User: What chemical problem does this site on uroporphyrinogen-III synthase, from flowering plants (Mesangiospermae), pose for a 64-residue minibinder?

Target: MVLKLALSAPVVAVASPSAICAWVNLISELEQWNNSVACIGETTAKAAKKLGLRNVYYPANPGLEGWVGSIIEALQANVCL

Starting binder: PGITKEILEKYRAPVAVLFPAGNLTESEGRRFLRQIFPDPDLVIDIELIEVDGDYFYLAVIRPN

Predicted complex (target, then binder):
């Protein structure tokens, strides 16, 4: 089941405010989820922060290359912890 | 370029992706993900899910 694998992943990449809302709903069954969120852009990142997520990454320039960069940045941050 | 097998192996980490399904088929969703994860050695597991009446593709990408 893909959901169980996704819940344990150190980074979740999200493509829209609706996707981050859905993610928060999916993690509501967990006691805590503190992994990183890599957003496609600032609008999605603002939604993530408003919903209470703390380890949020997004690119200065939205788009697929920017999203790739934010995923890599999130991965790097998990290594340092 | 995109995220390669070498990058995911370096960080010893799968990556989850969640995006709205819209009118995309599963094949179209995989093709979209291959723009970000072009390396054919990466395994993409993908599933259509419903959350509060909206549909999303949820995927996990990991090295083979």
């Amino acid at each position: 089941m893909v959901l169980k694998l996704a819940l344990s992943a150190p980074v979740v990449a999200v493509a829209s405010p609706s996707a981050i809302c859905a993610w928060v709903n999916l993690i509501s069954e967990l006691e805590q989820w503190n992994n990183s969120v890599a957003c496609i852009g600032e609008t999605t990142a603002k939604a993530a922060k408003k919903l209470g997520l703390r380890n949020v990454y997004y690119p200065a320039n939205p788009g697929l290359e920017g999203w790739v960069g934010s995923i890599i940045e999130a991965l790097q941050a998990n290594v340092c912890l | 370029p995109g995220i390669t097998k070498e990058i995911l192996e370096k960080y010893r980490a799968p990556v989850a992706v969640l995006f709205p399904a819209g009118n995309l088929t599963e094949s179209e969703g995989r093709r979209f993900l291959r723009q970000i994860f072009p390396d054919p050695d990466l395994v993409i597991d993908i599933e259509l899910i419903e959350v509060d009446g909206d549909y999303f593709y949820l995927a996990v990408i990991r090295p083979n």

Advisor: The binder must cover largely nonpolar helices while satisfying the backbone hydrogen bonds of an exposed strand. All structures and changes in binding here come from computation, not experiment.

User: What do the binder mutations Tyr11Leu and Leu18Trp do?

Advisor: Predicted binding is unchanged, so neither is kept. In the first helix, Leu11 retains target Leu75 but loses Val79 and the hydrogen bond to Gln76. On the first strand, Trp18 adds target Leu26 and a hydrogen bond to Ala19's backbone. These effects may cancel.

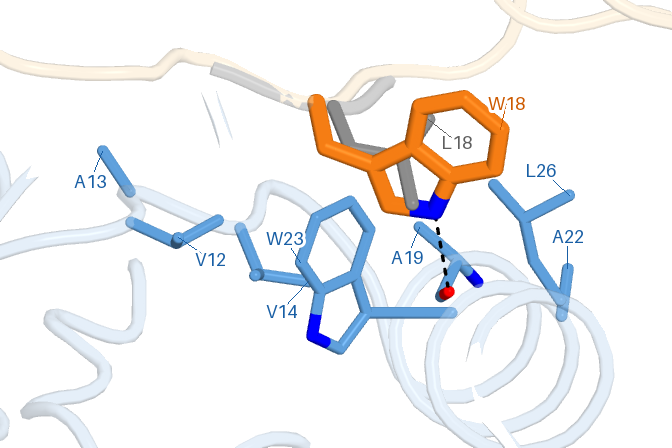
Leu18Trp near target Ala19, Trp23 and Leu26, with the old side chain gray, the new orange and the target blue. Only one of the repeated predictions is pictured each time, with dashes for its possible hydrogen bonds; a bond that most other predictions lack is treated as absent in the text.

User: And Leu18Ile with Ile36Val?

Advisor: Predicted affinity holds level, and the starting design stays. Ile18 gives up target Ala22 and the backbone bond to Ala15, while Val36, in the second helix, keeps Trp67 but not Leu64. Both remain nonpolar, which may soften the losses.

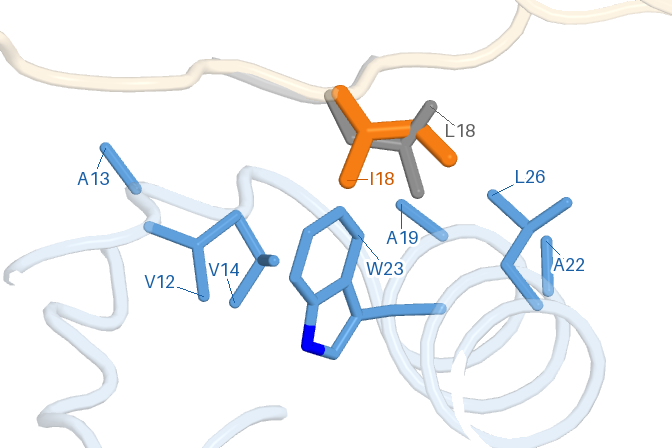
Leu18Ile beside target Ala19, Ala22 and Trp23.

User: What about Ile3Phe and Pro20Leu?

Advisor: Predicted affinity increases, making this the best design so far. In the opening loop, Ile3 covers target Val68 and Ile71; the broader phenylalanine also reaches Ile72 and Leu75. Leu20 leaves target Ser16 and only grazes Ser18, and binder Leu18 loses its bond to Ala15. The ring's nonpolar coverage is the likelier cause, though it is not isolated.

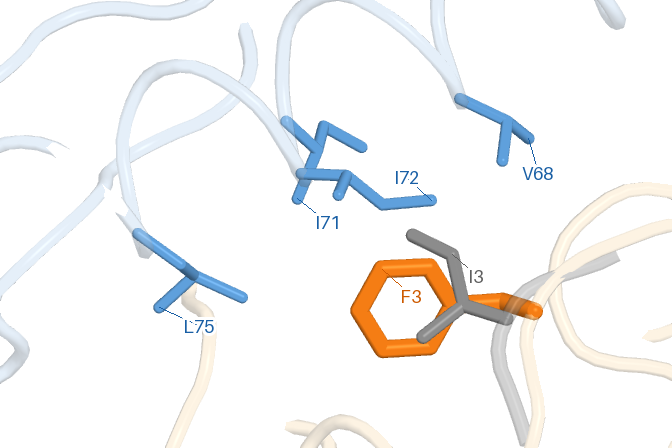
Ile3Phe with target Val68, Ile71, Ile72 and Leu75.

User: Building on that, Tyr11Ser and Leu58Tyr?

Advisor: The pair is computed to be unfavorable. Little Ser11 scarcely reaches the target's Leu75, Gln76 and Val79 patch, which tyrosine covers. On the third strand, Tyr58 keeps target Val2 and Leu3 but loses Ala6, and binder Glu47 loses its hydrogen bond to Val2. Either mutation could be responsible.

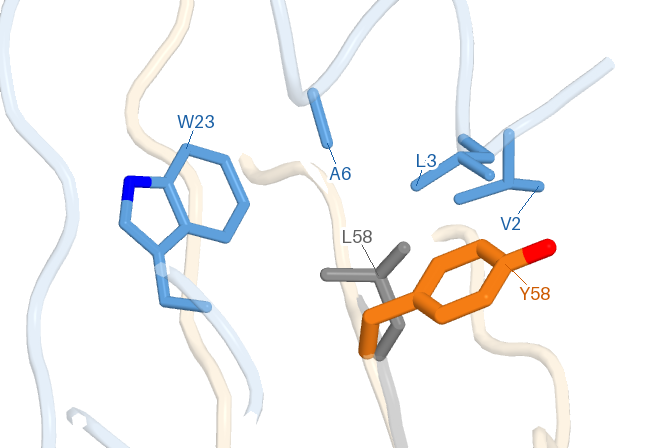
Leu58Tyr near target Val2, Leu3 and Ala6.

User: How do Ala16Phe and Phe37Ala fare?

Advisor: The predicted effect is neutral, and neither carries forward. On the first strand, Phe16 gains target Val2, Leu5 and Ala9 but sacrifices Val12 and the backbone bond to Val11, apparently an even trade. Ala37 removes a loop side chain that only brushes target Ile71.

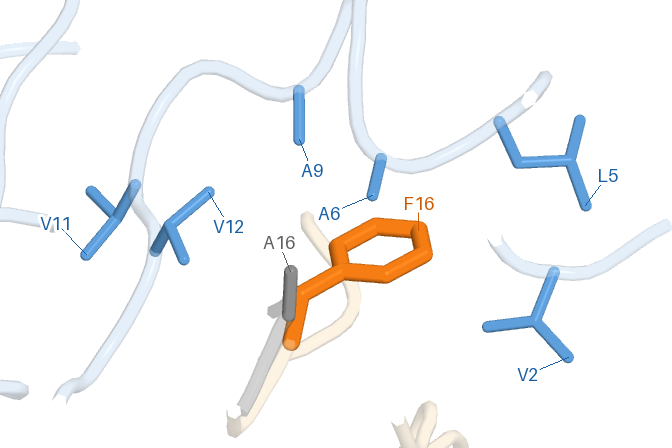
Ala16Phe among target Val2, Leu5, Ala6, Ala9 and Val12.

User: What happens with Phe19Met and Val51Ala?

Advisor: There is a predicted loss. On the second strand, Val51 rests against target Ala22, Asn25 and Leu26, whereas alanine reaches only Ala22. Met19 also drops phenylalanine's faint contacts with target Ala15 and Ala19. Reduced packing is a plausible cause.

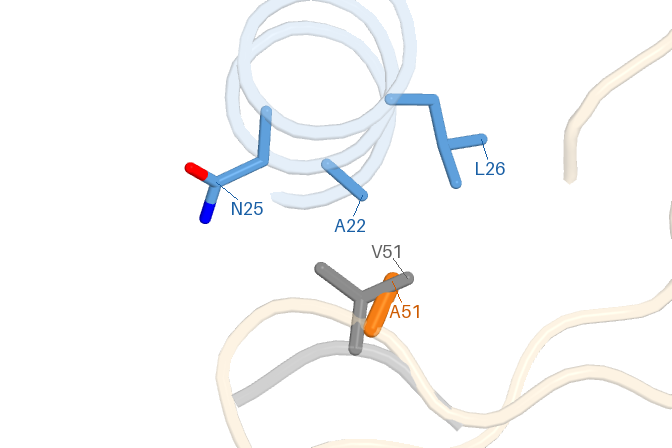
Val51Ala facing target Ala22, Asn25 and Leu26.

User: And Ala16Val with Phe56Tyr?

Advisor: Predicted binding is reduced. Val16 retains alanine's contacts, and Tyr56, on the third strand, adds a hydrogen bond to target Ser18's backbone. Binder Val17 does slip off target Ala13, but the contacts offer no clear explanation.

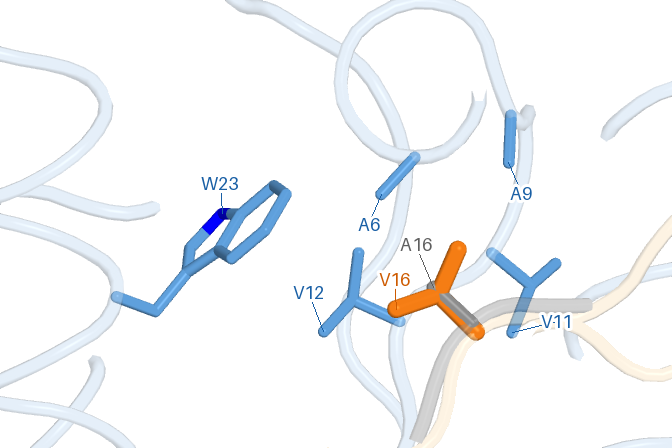
Ala16Val near target Ala6, Val11 and Val12.

User: What of Phe19Leu and Ala59Leu?

Advisor: The predicted effect is negative. Leu19 only skims target Ala15 and Trp67, and Leu59 loses alanine's marginal contact with Val2. Both strand positions contribute little directly, so the cost may lie in the binder's own packing; its Val17 again leaves target Ala13.

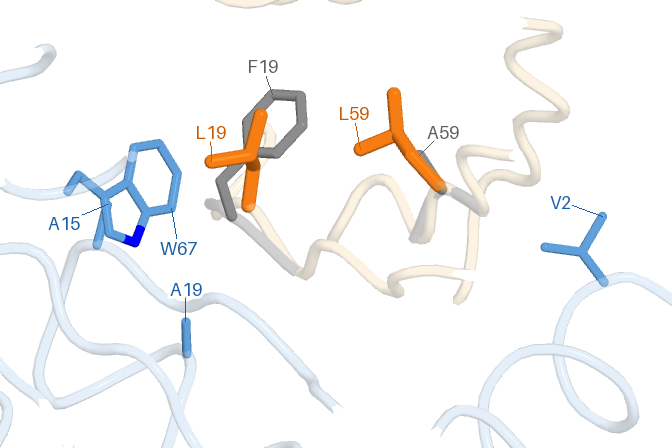
Phe19Leu and Ala59Leu with target Val2, Ala15, Ala19 and Trp67.

User: Suppose Leu18Tyr is paired with Glu47Trp?

Advisor: Predicted affinity decreases. Tyr18 keeps leucine's contacts and adds target Leu26. On the second strand, Trp47 still touches target Val2 but loses glutamate's hydrogen bond to its backbone. Since an earlier candidate tolerates tryptophan at 18, that missing bond is the stronger suspect.

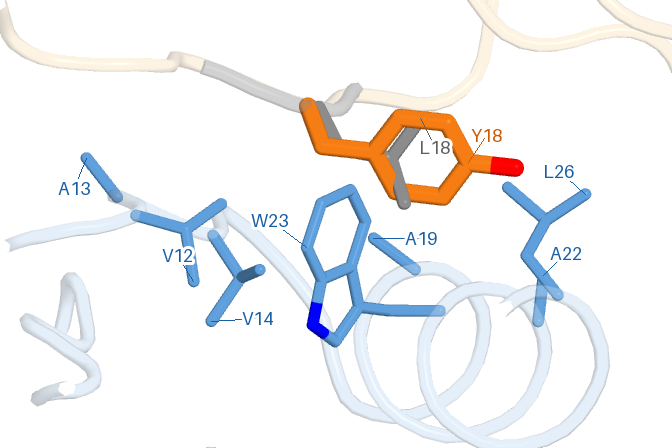
Leu18Tyr beside target Ala22, Trp23 and Leu26.

User: And Leu18Ser with Ile46Trp?

Advisor: This candidate is computed to be unfavorable. Ser18 bonds to the backbone of target Ala13 and Ala15 but abandons Ala19, Ala22 and Trp23. Trp46, like isoleucine, hardly meets target Val2. Backbone pairing probably cannot replace the lost nonpolar cover.

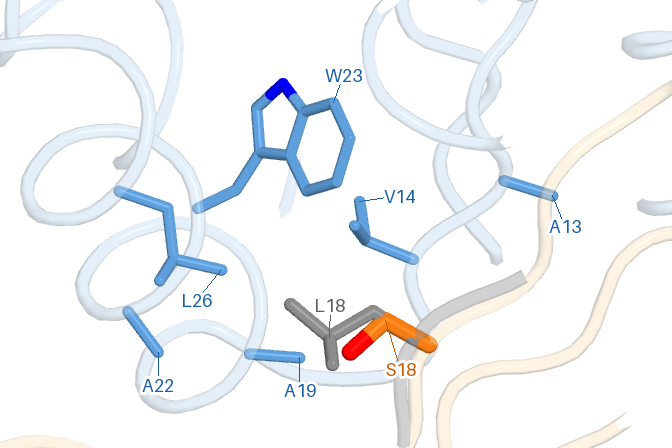
Leu18Ser near target Ala19, Ala22 and Trp23.

User: What do Ile7Val and Phe37Lys bring?

Advisor: They bring a predicted loss. In the first helix, Val7 keeps target Ile72 and adds Leu75, but Lys37 makes no lasting contact. Binder Phe3 also loses target Ile71, and binder Ile36 trades Leu64 for Val68. Alanine at 37 is tolerated earlier, so lysine's charge or the shorter Val7 may be disturbing this nonpolar cluster.

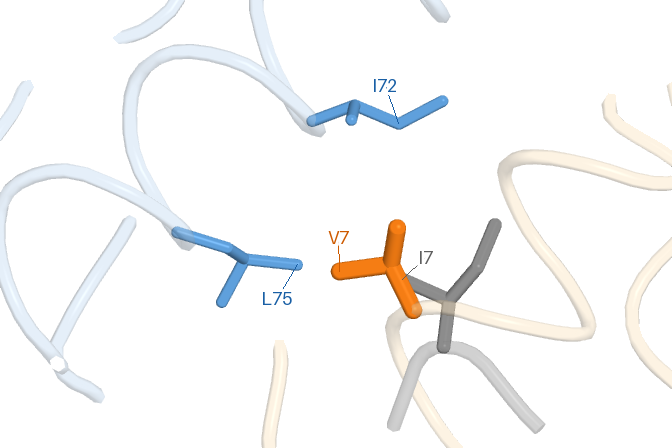
Ile7Val with target Ile72 and Leu75.

User: How about Ala16Leu and Ile49Glu?

Advisor: Predicted binding is reduced. Leu16 adds target Trp23, although binder Val60 loses Ala6. On the second strand, Ile49 lies against target Leu26, which glutamate barely reaches. A carboxylate is a poor partner for leucine and may account for the decline.

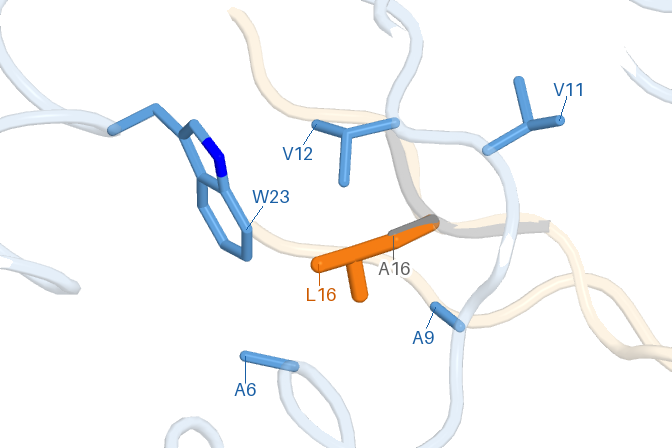
Ala16Leu near target Ala6, Val12 and Trp23.

User: And Pro14Ser with Leu20Pro?

Advisor: Predicted binding is improved, and this becomes the best design so far. Loop residue Ser14 exchanges proline's packing on target Ala9 for light contacts with Ala9, Pro10 and Val11. The restored Pro20 regains target Ser16, binder Leu18 recovers its backbone bond to Ala15, and binder Phe37 settles on Ile71. The strand may be better seated, through either mutation.

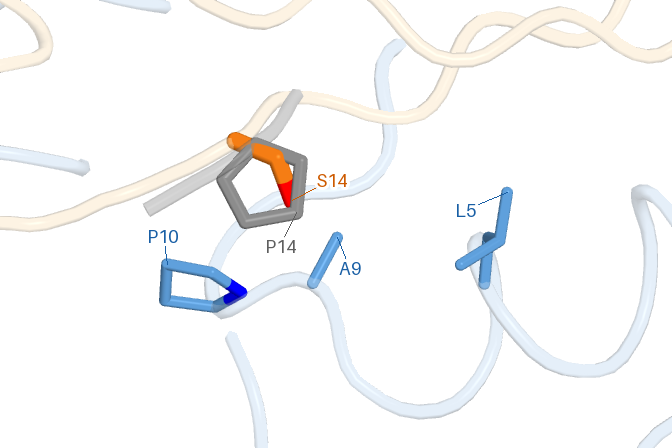
Pro14Ser beside target Leu5, Ala9 and Pro10.

User: From there, Val17Ser and Gln35Tyr?

Advisor: Predicted affinity decreases sharply, and the binder adopts a different pose. Val17, on the pairing strand, sits against target Ala13 and Trp67, while Gln35, in the second helix, grazes Leu64. Neither replacement holds a steady contact. Losing valine's nonpolar anchor could explain this, as could the added ring.

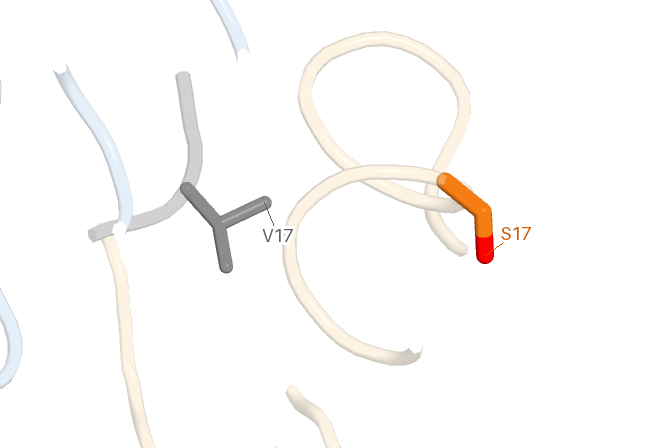
Val17Ser, with the old binder laid onto the new pose and no target residue close enough to draw.

User: What about Ile36Val with Leu58His?

Advisor: The predicted effect is negative. Val36 still meets target Leu64 and Trp67, while His58, like tyrosine before it, loses Ala6. Ile36Val is tolerated in an earlier candidate, which suggests that a polar ring suits position 58 less well than leucine.

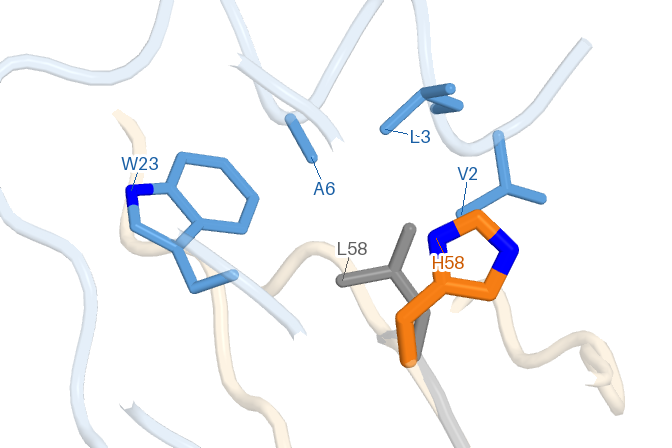
Leu58His near target Val2, Leu3 and Ala6.

User: And Ala59Ile with Val60Asn?

Advisor: Predicted affinity is essentially unchanged, so neither is adopted. On the third strand, Ile59 brushes target Val2 and Ala6, and Asn60 keeps Leu5 but loses Ala6. Binder Phe3 also loses target Val68 and Leu75. The contacts do not explain why this costs so little.

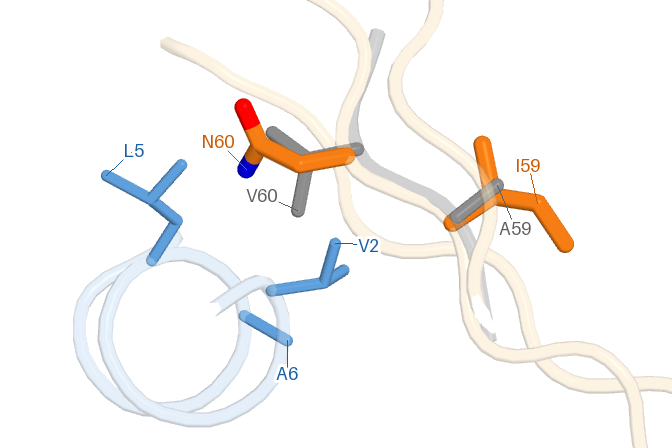
Val60Asn and Ala59Ile with target Val2, Leu5 and Ala6.

User: What do Ser14Leu and Gln35Phe do?

Advisor: They give a large predicted loss and a changed pose. Leu14 leaves target Ala9, Pro10 and Val11 and merely grazes Val68, while Phe35 loses glutamine's light contact with Leu64. Both candidates with a ring at 35 shift pose, which implicates that position without clearing the accompanying mutations.

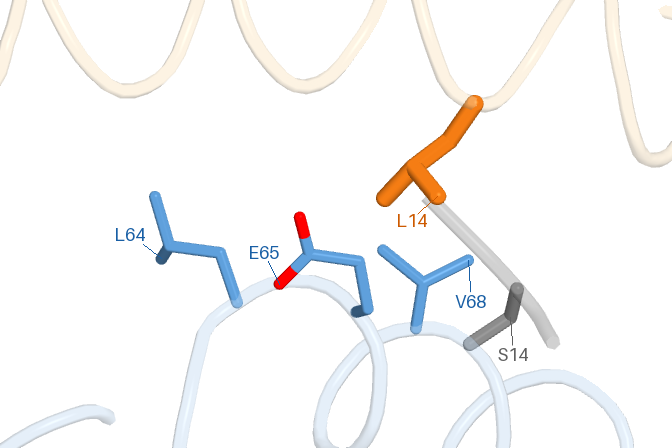
Ser14Leu, with the old binder laid onto the new pose, near target Leu64, Glu65 and Val68.

User: Which design is best overall, and what does this target want?

Advisor: The best carries Ile3Phe and Pro14Ser, with Pro20 restored. Its predicted binding is greatly improved over the start, and its modelled interface is confident.

Final binder: PGFTKEILEKYRASVAVLFPAGNLTESEGRRFLRQIFPDPDLVIDIELIEVDGDYFYLAVIRPN

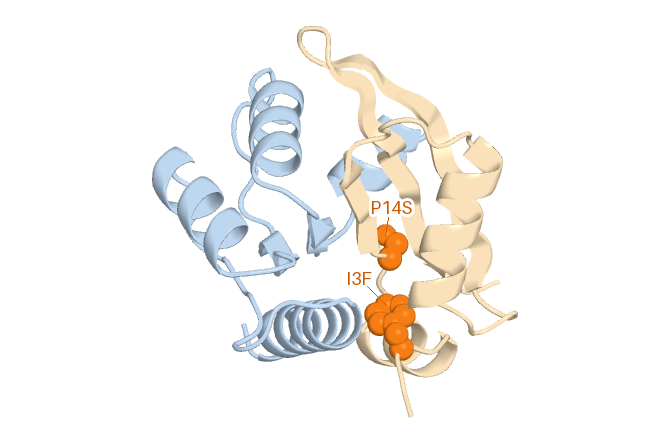
The final complex, with the target pale blue, the binder pale orange and side chains that differ from the start as orange spheres.

The predictions favor a binder strand whose Ala16 and Leu18 pair with the backbone of target Val11, Ala13 and Ala15, with Ser14 and Pro20 at either end. Nonpolar side chains flank that pairing: binder Val17 against target Trp67, and a sizable residue at 18 against Ala19 and Trp23.

Over the target helix from Leu64 to Val79, they favor a broad ring at binder position 3, supported by Ile7, Tyr11, Val15, Phe32 and Ile36. On the other side, binder Val51 and Phe56 cover the area around target Ala22, Leu58 covers Val2, Leu3 and Ala6, and Glu47 supplies a hydrogen bond to Val2's backbone.

They argue against serine at binder positions 17 or 18, alanine at 51, charge at 37 or 49, polar rings at 58 and aromatic residues at 35. Because the mutations come in pairs, each of these preferences is an inference.